# Fitting an antibody Fv to the helices and loops of a DUF1259 protein

This site posed a mixed chemical problem. Acidic and basic side chains alternated along a helix and its neighbouring loops, right beside a stretch of aromatic and aliphatic surface, so a binder had to cover nonpolar groups without stranding charges. The target was a DUF1259 domain-containing protein from Bacillaceae, possibly a single domain of it.

Target sequence: MPRDIEVAVQGRPFKSETDMEIHFEAFHEDGTALNHAEIVLLPDEIPAFTLALGKNDIPISALHNHWLSAEPPIKYLHVQTVEKPESFAKRLAEALKVLRT

Starting antibody Fv: VH: QVQLQQWGAGLLKPSETLSLTCAVYGVPFSHYIQYWIRQPPGKGLEWIGEIFSTGHKYYNPSLKSRVTISVDTSKNQFSLKLSSVTAADTAVYYCARFDFSLEGYSLLLSEIWGQGTMVTVSS VL: DIQMTQSPSSLSASVGDRVTITCRASQSISKSLNWYQQKPGKAPKLLIYAADALESGVPSRFSGSGSGTDFTLTISSLQPEDFATYYCQQDLSSPYTFGQGTKLEIK

Co-folded model of the target and the binder:
Amino acid sequence: MPRDIEVAVQGRPFKSETDMEIHFEAFHEDGTALNHAEIVLLPDEIPAFTLALGKNDIPISALHNHWLSAEPPIKYLHVQTVEKPESFAKRLAEALKVLRT
Amino acid sequence: QVQLQQWGAGLLKPSETLSLTCAVYGVPFSHYIQYWIRQPPGKGLEWIGEIFSTGHKYYNPSLKSRVTISVDTSKNQFSLKLSSVTAADTAVYYCARFDFSLEGYSLLLSEIWGQGTMVTVSS
Amino acid sequence: DIQMTQSPSSLSASVGDRVTITCRASQSISKSLNWYQQKPGKAPKLLIYAADALESGVPSRFSGSGSGTDFTLTISSLQPEDFATYYCQQDLSSPYTFGQGTKLEIK
Repeated sequence: MPRDIEVAVQGRPFKSETDMEIHFEAFHEDGTALNHAEIVLLPDEIPAFTLALGKNDIPISALHNHWLSAEPPIKYLHVQTVEKPESFAKRLAEALKVLRT
Repeated sequence: QVQLQQWGAGLLKPSETLSLTCAVYGVPFSHYIQYWIRQPPGKGLEWIGEIFSTGHKYYNPSLKSRVTISVDTSKNQFSLKLSSVTAADTAVYYCARFDFSLEGYSLLLSEIWGQGTMVTVSS
Repeated sequence: DIQMTQSPSSLSASVGDRVTITCRASQSISKSLNWYQQKPGKAPKLLIYAADALESGVPSRFSGSGSGTDFTLTISSLQPEDFATYYCQQDLSSPYTFGQGTKLEIK
């Protein structure tokens, strides 16, 4: 189920890249992987979500726009870790709870 | 909801191969880890190994030379083989599965265990 | 391997008591710590993941805390169904390792 954020770019509805993505790759013999996710945020969600990531020991790897003139001006936050995928999934799931409210 | 049912031979002689199967019922998830864990009678839990939904497998180093975890995706089953058993391998063996699924901005988590199979290795 | 050490090994408590069980990792595991409850003859049941997050359907009297090497499971007001063995487990890296368990008994 996609995020309930209506975005316009140049006055047109924009639905591409408004969903979270999660990826696991570069598995090591100890079972760790490069885990990474992209989360779409409204600007006013950033303080609470970055605090939730910090409380769950998830480092932020990037925070940027795709579009300078999107309305609302959505941001793309990236996280990445090297650990077991389930460890990452559990902590990310907890951090994401602040966005559902 | 995901459910697990496990089966296999419960009585073995030393040097035989332990073989257990776990069937998975319920909603298919895109990301999952399937585990085997054992518990000697009256003792704690020991992780045996796992297989990730990508096919990557990881084994406890203490058992790695004797253990194989396999998947039959057509039957939605995974299995454990432990070769060259001794009395030290007597335990309840559990299969377990951890699922995670991306649902909008929620990452839904589910963990479920089989009921266990007592395996006794005798002379 | 990351060793997990629980304390105490066993404890007796009464219904209504506040109970605290601790778990120590031999090296930092961040918040990659789970708590399991196991009743006799049954498989373990996940209670707490990511050190302090309640699994769905787990009563709010259970709580977890900690990060790094020292972790705590707390039951704020013990109920009859809470008498069980509790295990901590790290899932930061393979092999996953469990604490030796804490048996919680009626007394």

Nothing was measured in a lab: every structure was predicted, and every effect was judged from the computed interface. Binder residues carry the prefix H: (heavy) or L: (light), target residues carry none, and numbering is sequential along each chain. The starting design served as the current lead until a variant outranked it.

## The charged helix face and its flanks

What H:F98I with H:E111F did, basically, was reduce predicted binding. In CDR-H3, H:Phe98 had rested against Glu86 and Lys90, while H:Glu111 only grazed Lys90. The variant could not be placed on the target with confidence, so its contacts were unreadable and neither edit could be singled out.

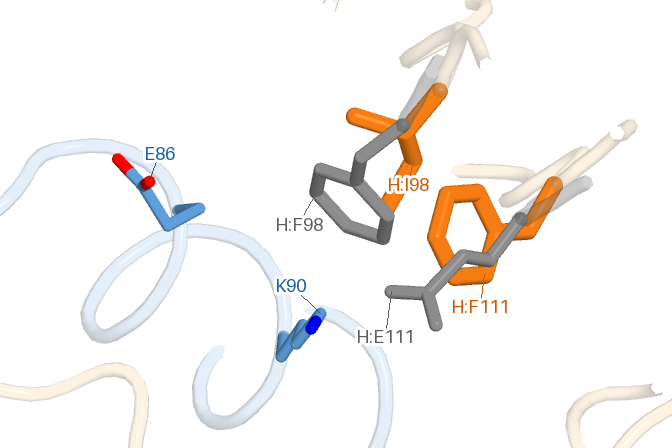
H:F98I and H:E111F near Glu86 and Lys90, with old side chains in gray, new ones in orange and target residues in blue. Only one of the repeated predictions is pictured each time, with dashes for its possible hydrogen bonds; some don't hold up in repeat predictions, and the text doesn't count them.

Predicted affinity class for L:S32L with L:S94Q: essentially unaltered. L:Ser32 in CDR-L1 had hydrogen-bonded to Ser87, and L:Ser94 in CDR-L3 to Lys84 and the Asp30 backbone. Both replacements only brushed the target, and the salt bridge from H:Glu50 to Lys84 lapsed. New hydrogen bonds elsewhere, including L:Tyr49 to Glu94, may have compensated. Neither edit was kept.

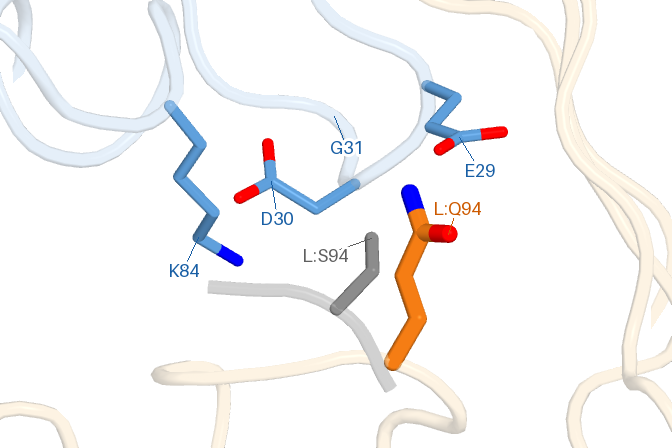
L:S94Q beside Glu29, Asp30, Gly31 and Lys84.

One would have expected the variant with L:Y49D and L:A50Q to bind about as tightly as the current lead. Framework position L:49 still lay against Lys90, with no salt bridge despite its new charge. L:Gln50 in CDR-L2 kept alanine's contacts with Lys90 and Arg91 and added a hydrogen bond to the Arg91 backbone. Losses in CDR-L1 and of the H:Glu50 salt bridge perhaps offset this, and the lead stood.

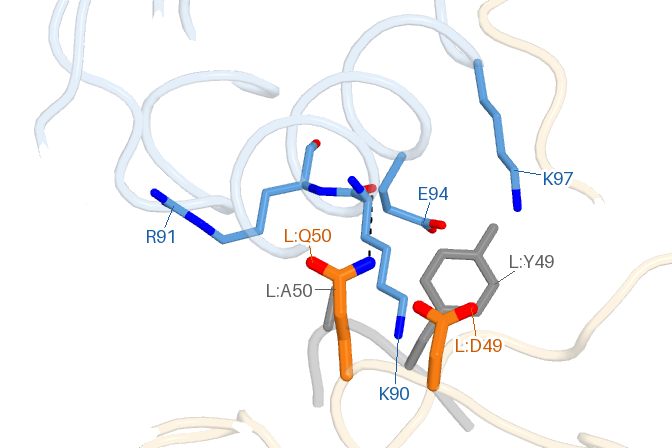
L:Y49D and L:A50Q near Lys90, Arg91, Glu94 and Lys97.

The single edit H:L107I boosted predicted binding by a wide margin. In CDR-H3, leucine had touched Ala89, Leu92 and Ala93; isoleucine kept the last two and exchanged Ala89 for Leu96, further along the helix. Branching nearer the backbone probably suited this nonpolar patch and may have reseated the loop. L:Tyr49 also gained a hydrogen bond to Glu94, and L:Asp52 no longer crowded that acid. This variant became the current lead.

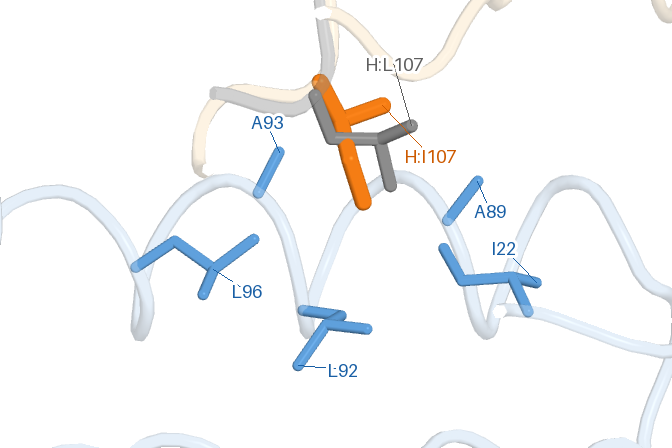
H:L107I among Ile22, Ala89, Leu92, Ala93 and Leu96.

## The target's loops and the adjoining strand

Predicted affinity class for L:S94A: compromised. Alanine preserved the backbone hydrogen bond and packing with Asp30 but had no hydroxyl to offer Lys84. Hydrogen bonds from L:Tyr96 to Glu86 and from L:Tyr49 to Glu94 also vanished. In this setting, leaving the lysine with one partner fewer was a plausible cost, and the lead kept its serine.

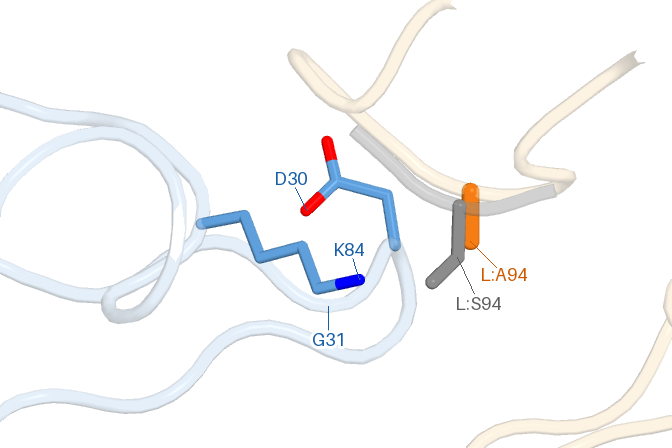
L:S94A beside Asp30, Gly31 and Lys84.

With H:T54D and L:S93T, one would have expected much the same grip as the current lead's. H:Asp54 in CDR-H2 settled against Phe27, which threonine had only skimmed. L:Thr93 in CDR-L3 met Thr32, firming up one of serine's glancing contacts. These small additions apparently counted for little and were not carried forward.

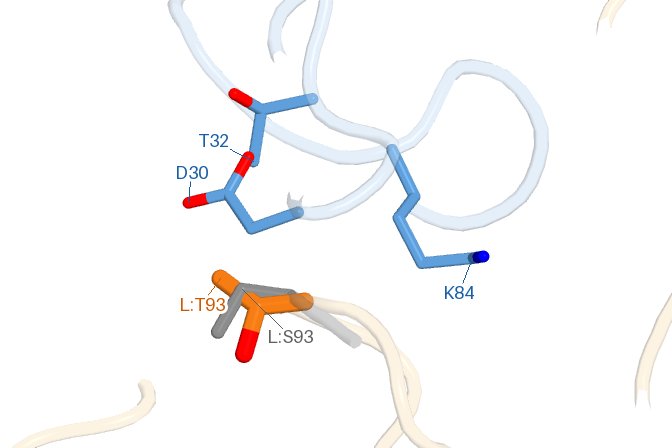
L:S93T near Asp30, Thr32 and Lys84.

What H:F98R with H:S106L did was cut predicted binding sharply. H:Phe98 had covered Glu86 and Lys90, whereas H:Ser106, also in CDR-H3, had hardly reached Met20 and Arg100. No reliable placement emerged for the variant. Arginine might have been repelled by Lys90, or leucine might have disturbed the loop, but no contacts could decide the matter. Both edits were dropped.

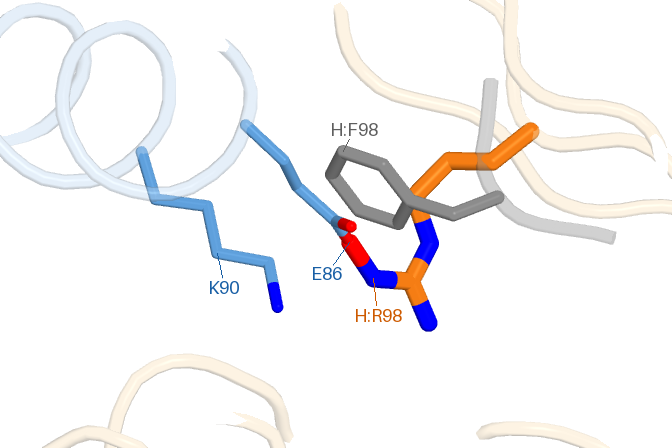
H:F98R beside Glu86 and Lys90.

Predicted affinity class for H:L102I: about the same. This CDR-H3 residue had lain across Met20 and Ile22, and isoleucine retained only Ile22. The Met20 contact seemed dispensable here, and the lead stayed as it was.

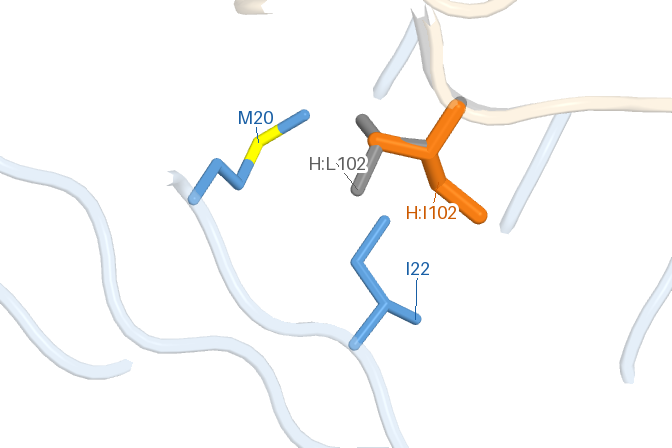
H:L102I next to Met20 and Ile22.

The variant carrying H:F98L and L:S94L was expected to bind far more weakly than the current lead. H:Leu98 scarcely reached Glu86 and Lys90, suggesting that it could not fill the ring's place. L:Leu94 leaned on Lys84 but gave up serine's hydrogen bonds to that lysine and to the Asp30 backbone, setting a greasy group beside a charge. Either edit could have contributed, and both were discarded.

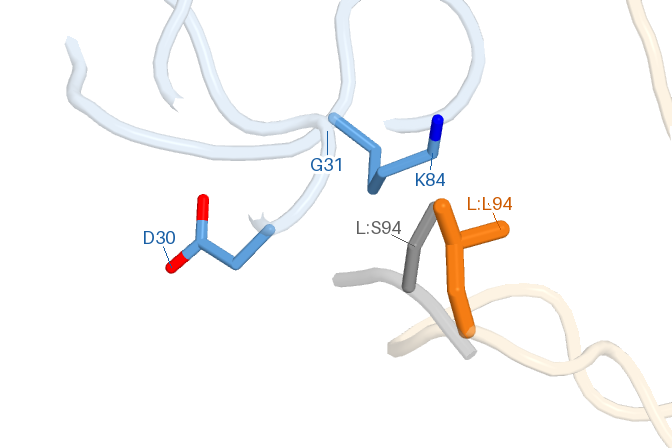
L:S94L near Asp30, Gly31 and Lys84.

Together, H:E50H and L:S93H reduced predicted binding. H:Glu50 in CDR-H2 had formed a salt bridge with Lys84 while sitting near the like-charged Glu86, and L:Ser93 had made only fleeting contacts. Neither histidine engaged the target steadily, and CDR-L1 loosened its hold on Lys55, Asn56 and Asp57. Removing the acid may have mattered, although earlier variants had lost that bridge without an evident penalty. The lead was retained.

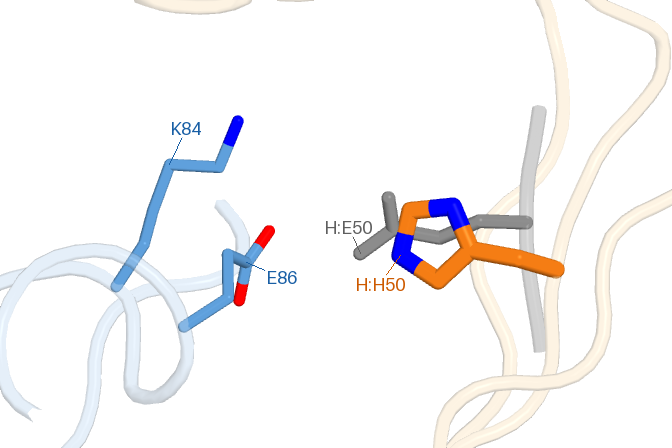
H:E50H beside Lys84 and Glu86.

Predicted affinity class for L:S94A with L:Y96D: improved. L:Ala94 again held Asp30 and let go of Lys84. In CDR-L3, L:Tyr96 had contacted Lys84 and hydrogen-bonded to Glu86; aspartate instead formed a salt bridge with Lys84, despite lying close to Glu86. Since L:S94A alone had hurt the same lead, the gain pointed to L:Y96D, which probably more than replaced the lysine's lost partner. Both edits entered the current lead.

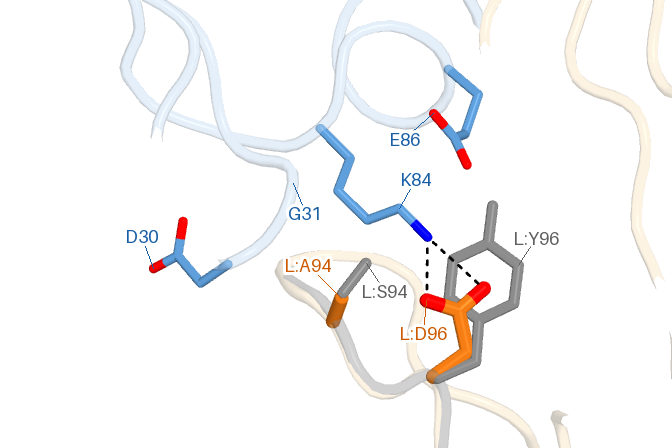
L:S94A and L:Y96D around Asp30, Gly31, Lys84 and Glu86.

## The CDR-H3 loop and the rim of the site

One would have expected H:S106T with H:L109S to leave the hold on the target about as tight as before. H:Ser106, by then hydrogen-bonded to Arg100, became a threonine that merely grazed Met20. H:Ser109 lost leucine's packing against Lys90 and Ala93. The contacts did not explain why these losses cost so little. Neither edit was adopted.

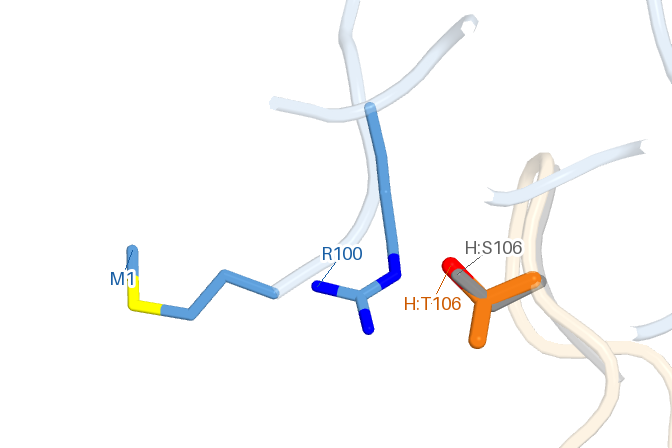
H:S106T near Met1 and Arg100.

H:Y105L basically left predicted binding as it was. The tyrosine had spanned Arg3, Ile39, Val40 and Leu99 and hydrogen-bonded to the Val40 backbone; leucine reached only Arg3 and Leu99. New hydrogen bonds, from the H:Gly104 backbone to Met1 and from L:Tyr49 to Lys97, may have made up the difference. The lead kept its tyrosine.

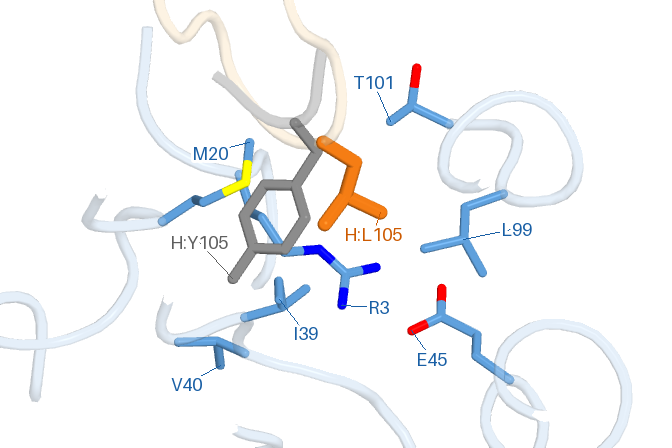
H:Y105L among Arg3, Met20, Ile39, Val40 and Leu99.

Predicted affinity class for H:F52E: roughly unaltered. This CDR-H2 ring had nestled against Phe24, Phe27 and Pro85. Glutamate lost that packing and brought a negative charge near Glu86. Chemistry would suggest a penalty, and modest gains elsewhere, such as H:Ile107 reaching Ile22, did not clearly account for its absence. The phenylalanine stayed.

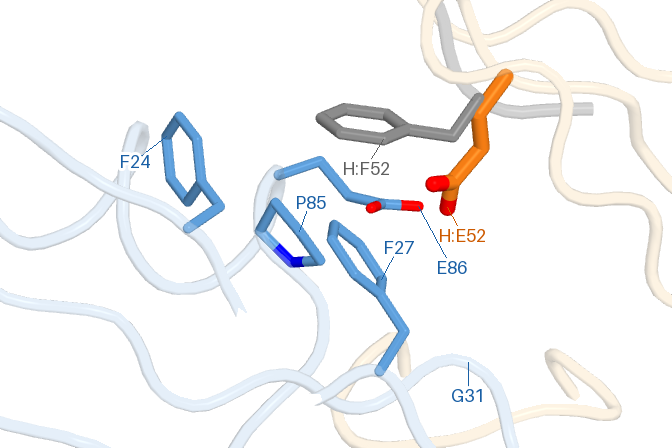
H:F52E near Phe24, Phe27, Pro85 and Glu86.

The variant with H:H56N and H:L102T was expected to bind about as well as the current lead. H:Asn56 in CDR-H2 preserved histidine's contact with Phe27. H:Thr102 still met Met20 and Ile22, though no longer Glu21, and other CDR-H3 residues picked up nonpolar contacts. Smaller, polar side chains appeared adequate here, but the lead did not change.

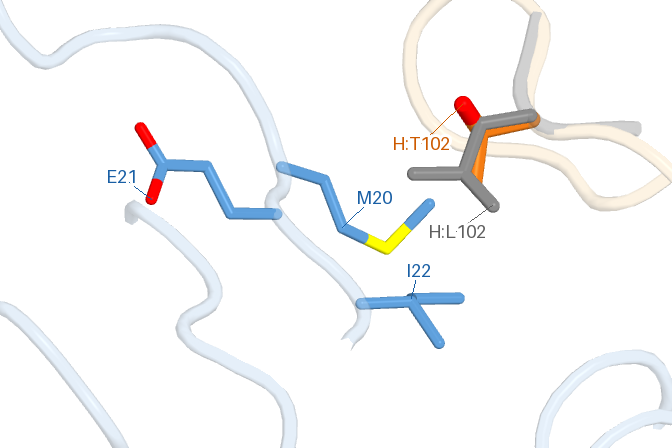
H:L102T beside Met20, Glu21 and Ile22.

What H:H31Y with L:L92R did was raise predicted binding. In CDR-H1, tyrosine extended histidine's contact with Phe24 to include Ile22. In CDR-L3, arginine kept leucine's packing on Glu83 and its backbone hydrogen bond with Lys84, and added a salt bridge to Glu83, though it also approached the like-charged Arg91. Broader nonpolar cover and the new charge pair were both plausible contributors, and no variant separated them. Both edits were kept.

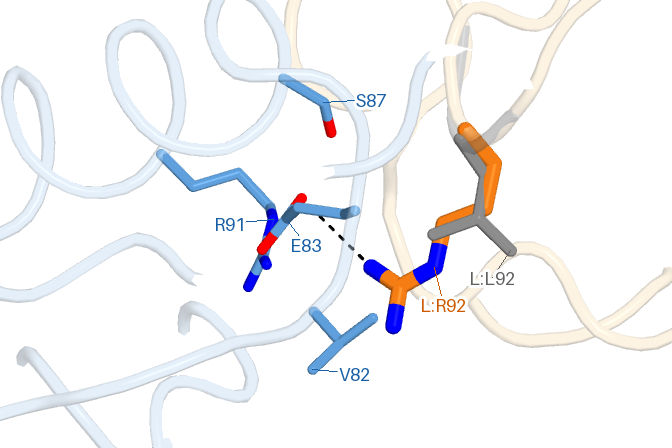
L:L92R near Val82, Glu83, Ser87 and Arg91.

## The assembled interface

That variant was the best overall, carrying H:H31Y, H:L107I, L:L92R, L:S94A and L:Y96D. Its interface was modelled with confidence, and its predicted binding was far better than that of the starting design.

Final Fv: VH: QVQLQQWGAGLLKPSETLSLTCAVYGVPFSYYIQYWIRQPPGKGLEWIGEIFSTGHKYYNPSLKSRVTISVDTSKNQFSLKLSSVTAADTAVYYCARFDFSLEGYSILLSEIWGQGTMVTVSS VL: DIQMTQSPSSLSASVGDRVTITCRASQSISKSLNWYQQKPGKAPKLLIYAADALESGVPSRFSGSGSGTDFTLTISSLQPEDFATYYCQQDRSAPDTFGQGTKLEIK

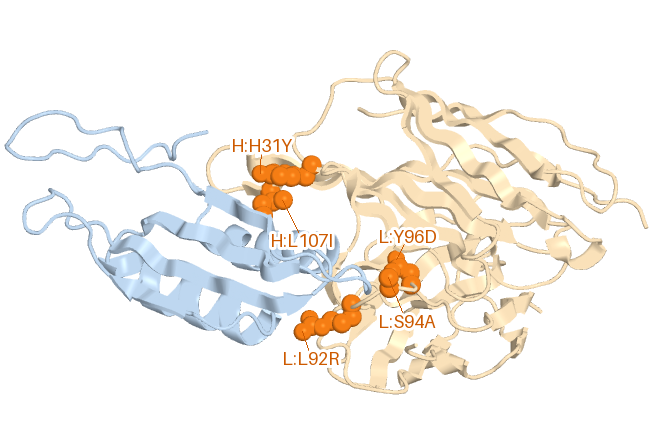
The whole final complex, with the target in pale blue, the binder in pale orange and side chains that differ from the start as orange spheres.

## What the target wanted

The predictions favored nonpolar cover on the helix and specific partners for the charges just before it. The clearest preference was isoleucine over leucine at H:107, facing Leu92, Ala93 and Leu96. Phenylalanine at H:98, across Glu86 and Lys90, looked worth keeping: every variant that replaced it fared worse, though each carried a second edit.

Lys84 was best served by acids at H:50 and L:96, even with Glu86 nearby, while a small residue at L:94 held the backbone bond to Asp30. Arginine at L:92 opposite Glu83 and tyrosine at H:31 over Ile22 and Phe24 were favored as a pair. Positions H:52, H:54, H:56, H:102, H:105 and H:109 tolerated the substitutions tried, so a visible contact did not always mean a needed one.

The predictions argued against swapping the H:98 ring for an aliphatic or basic side chain, and against taking a polar partner from Lys84 without supplying another contact in its place.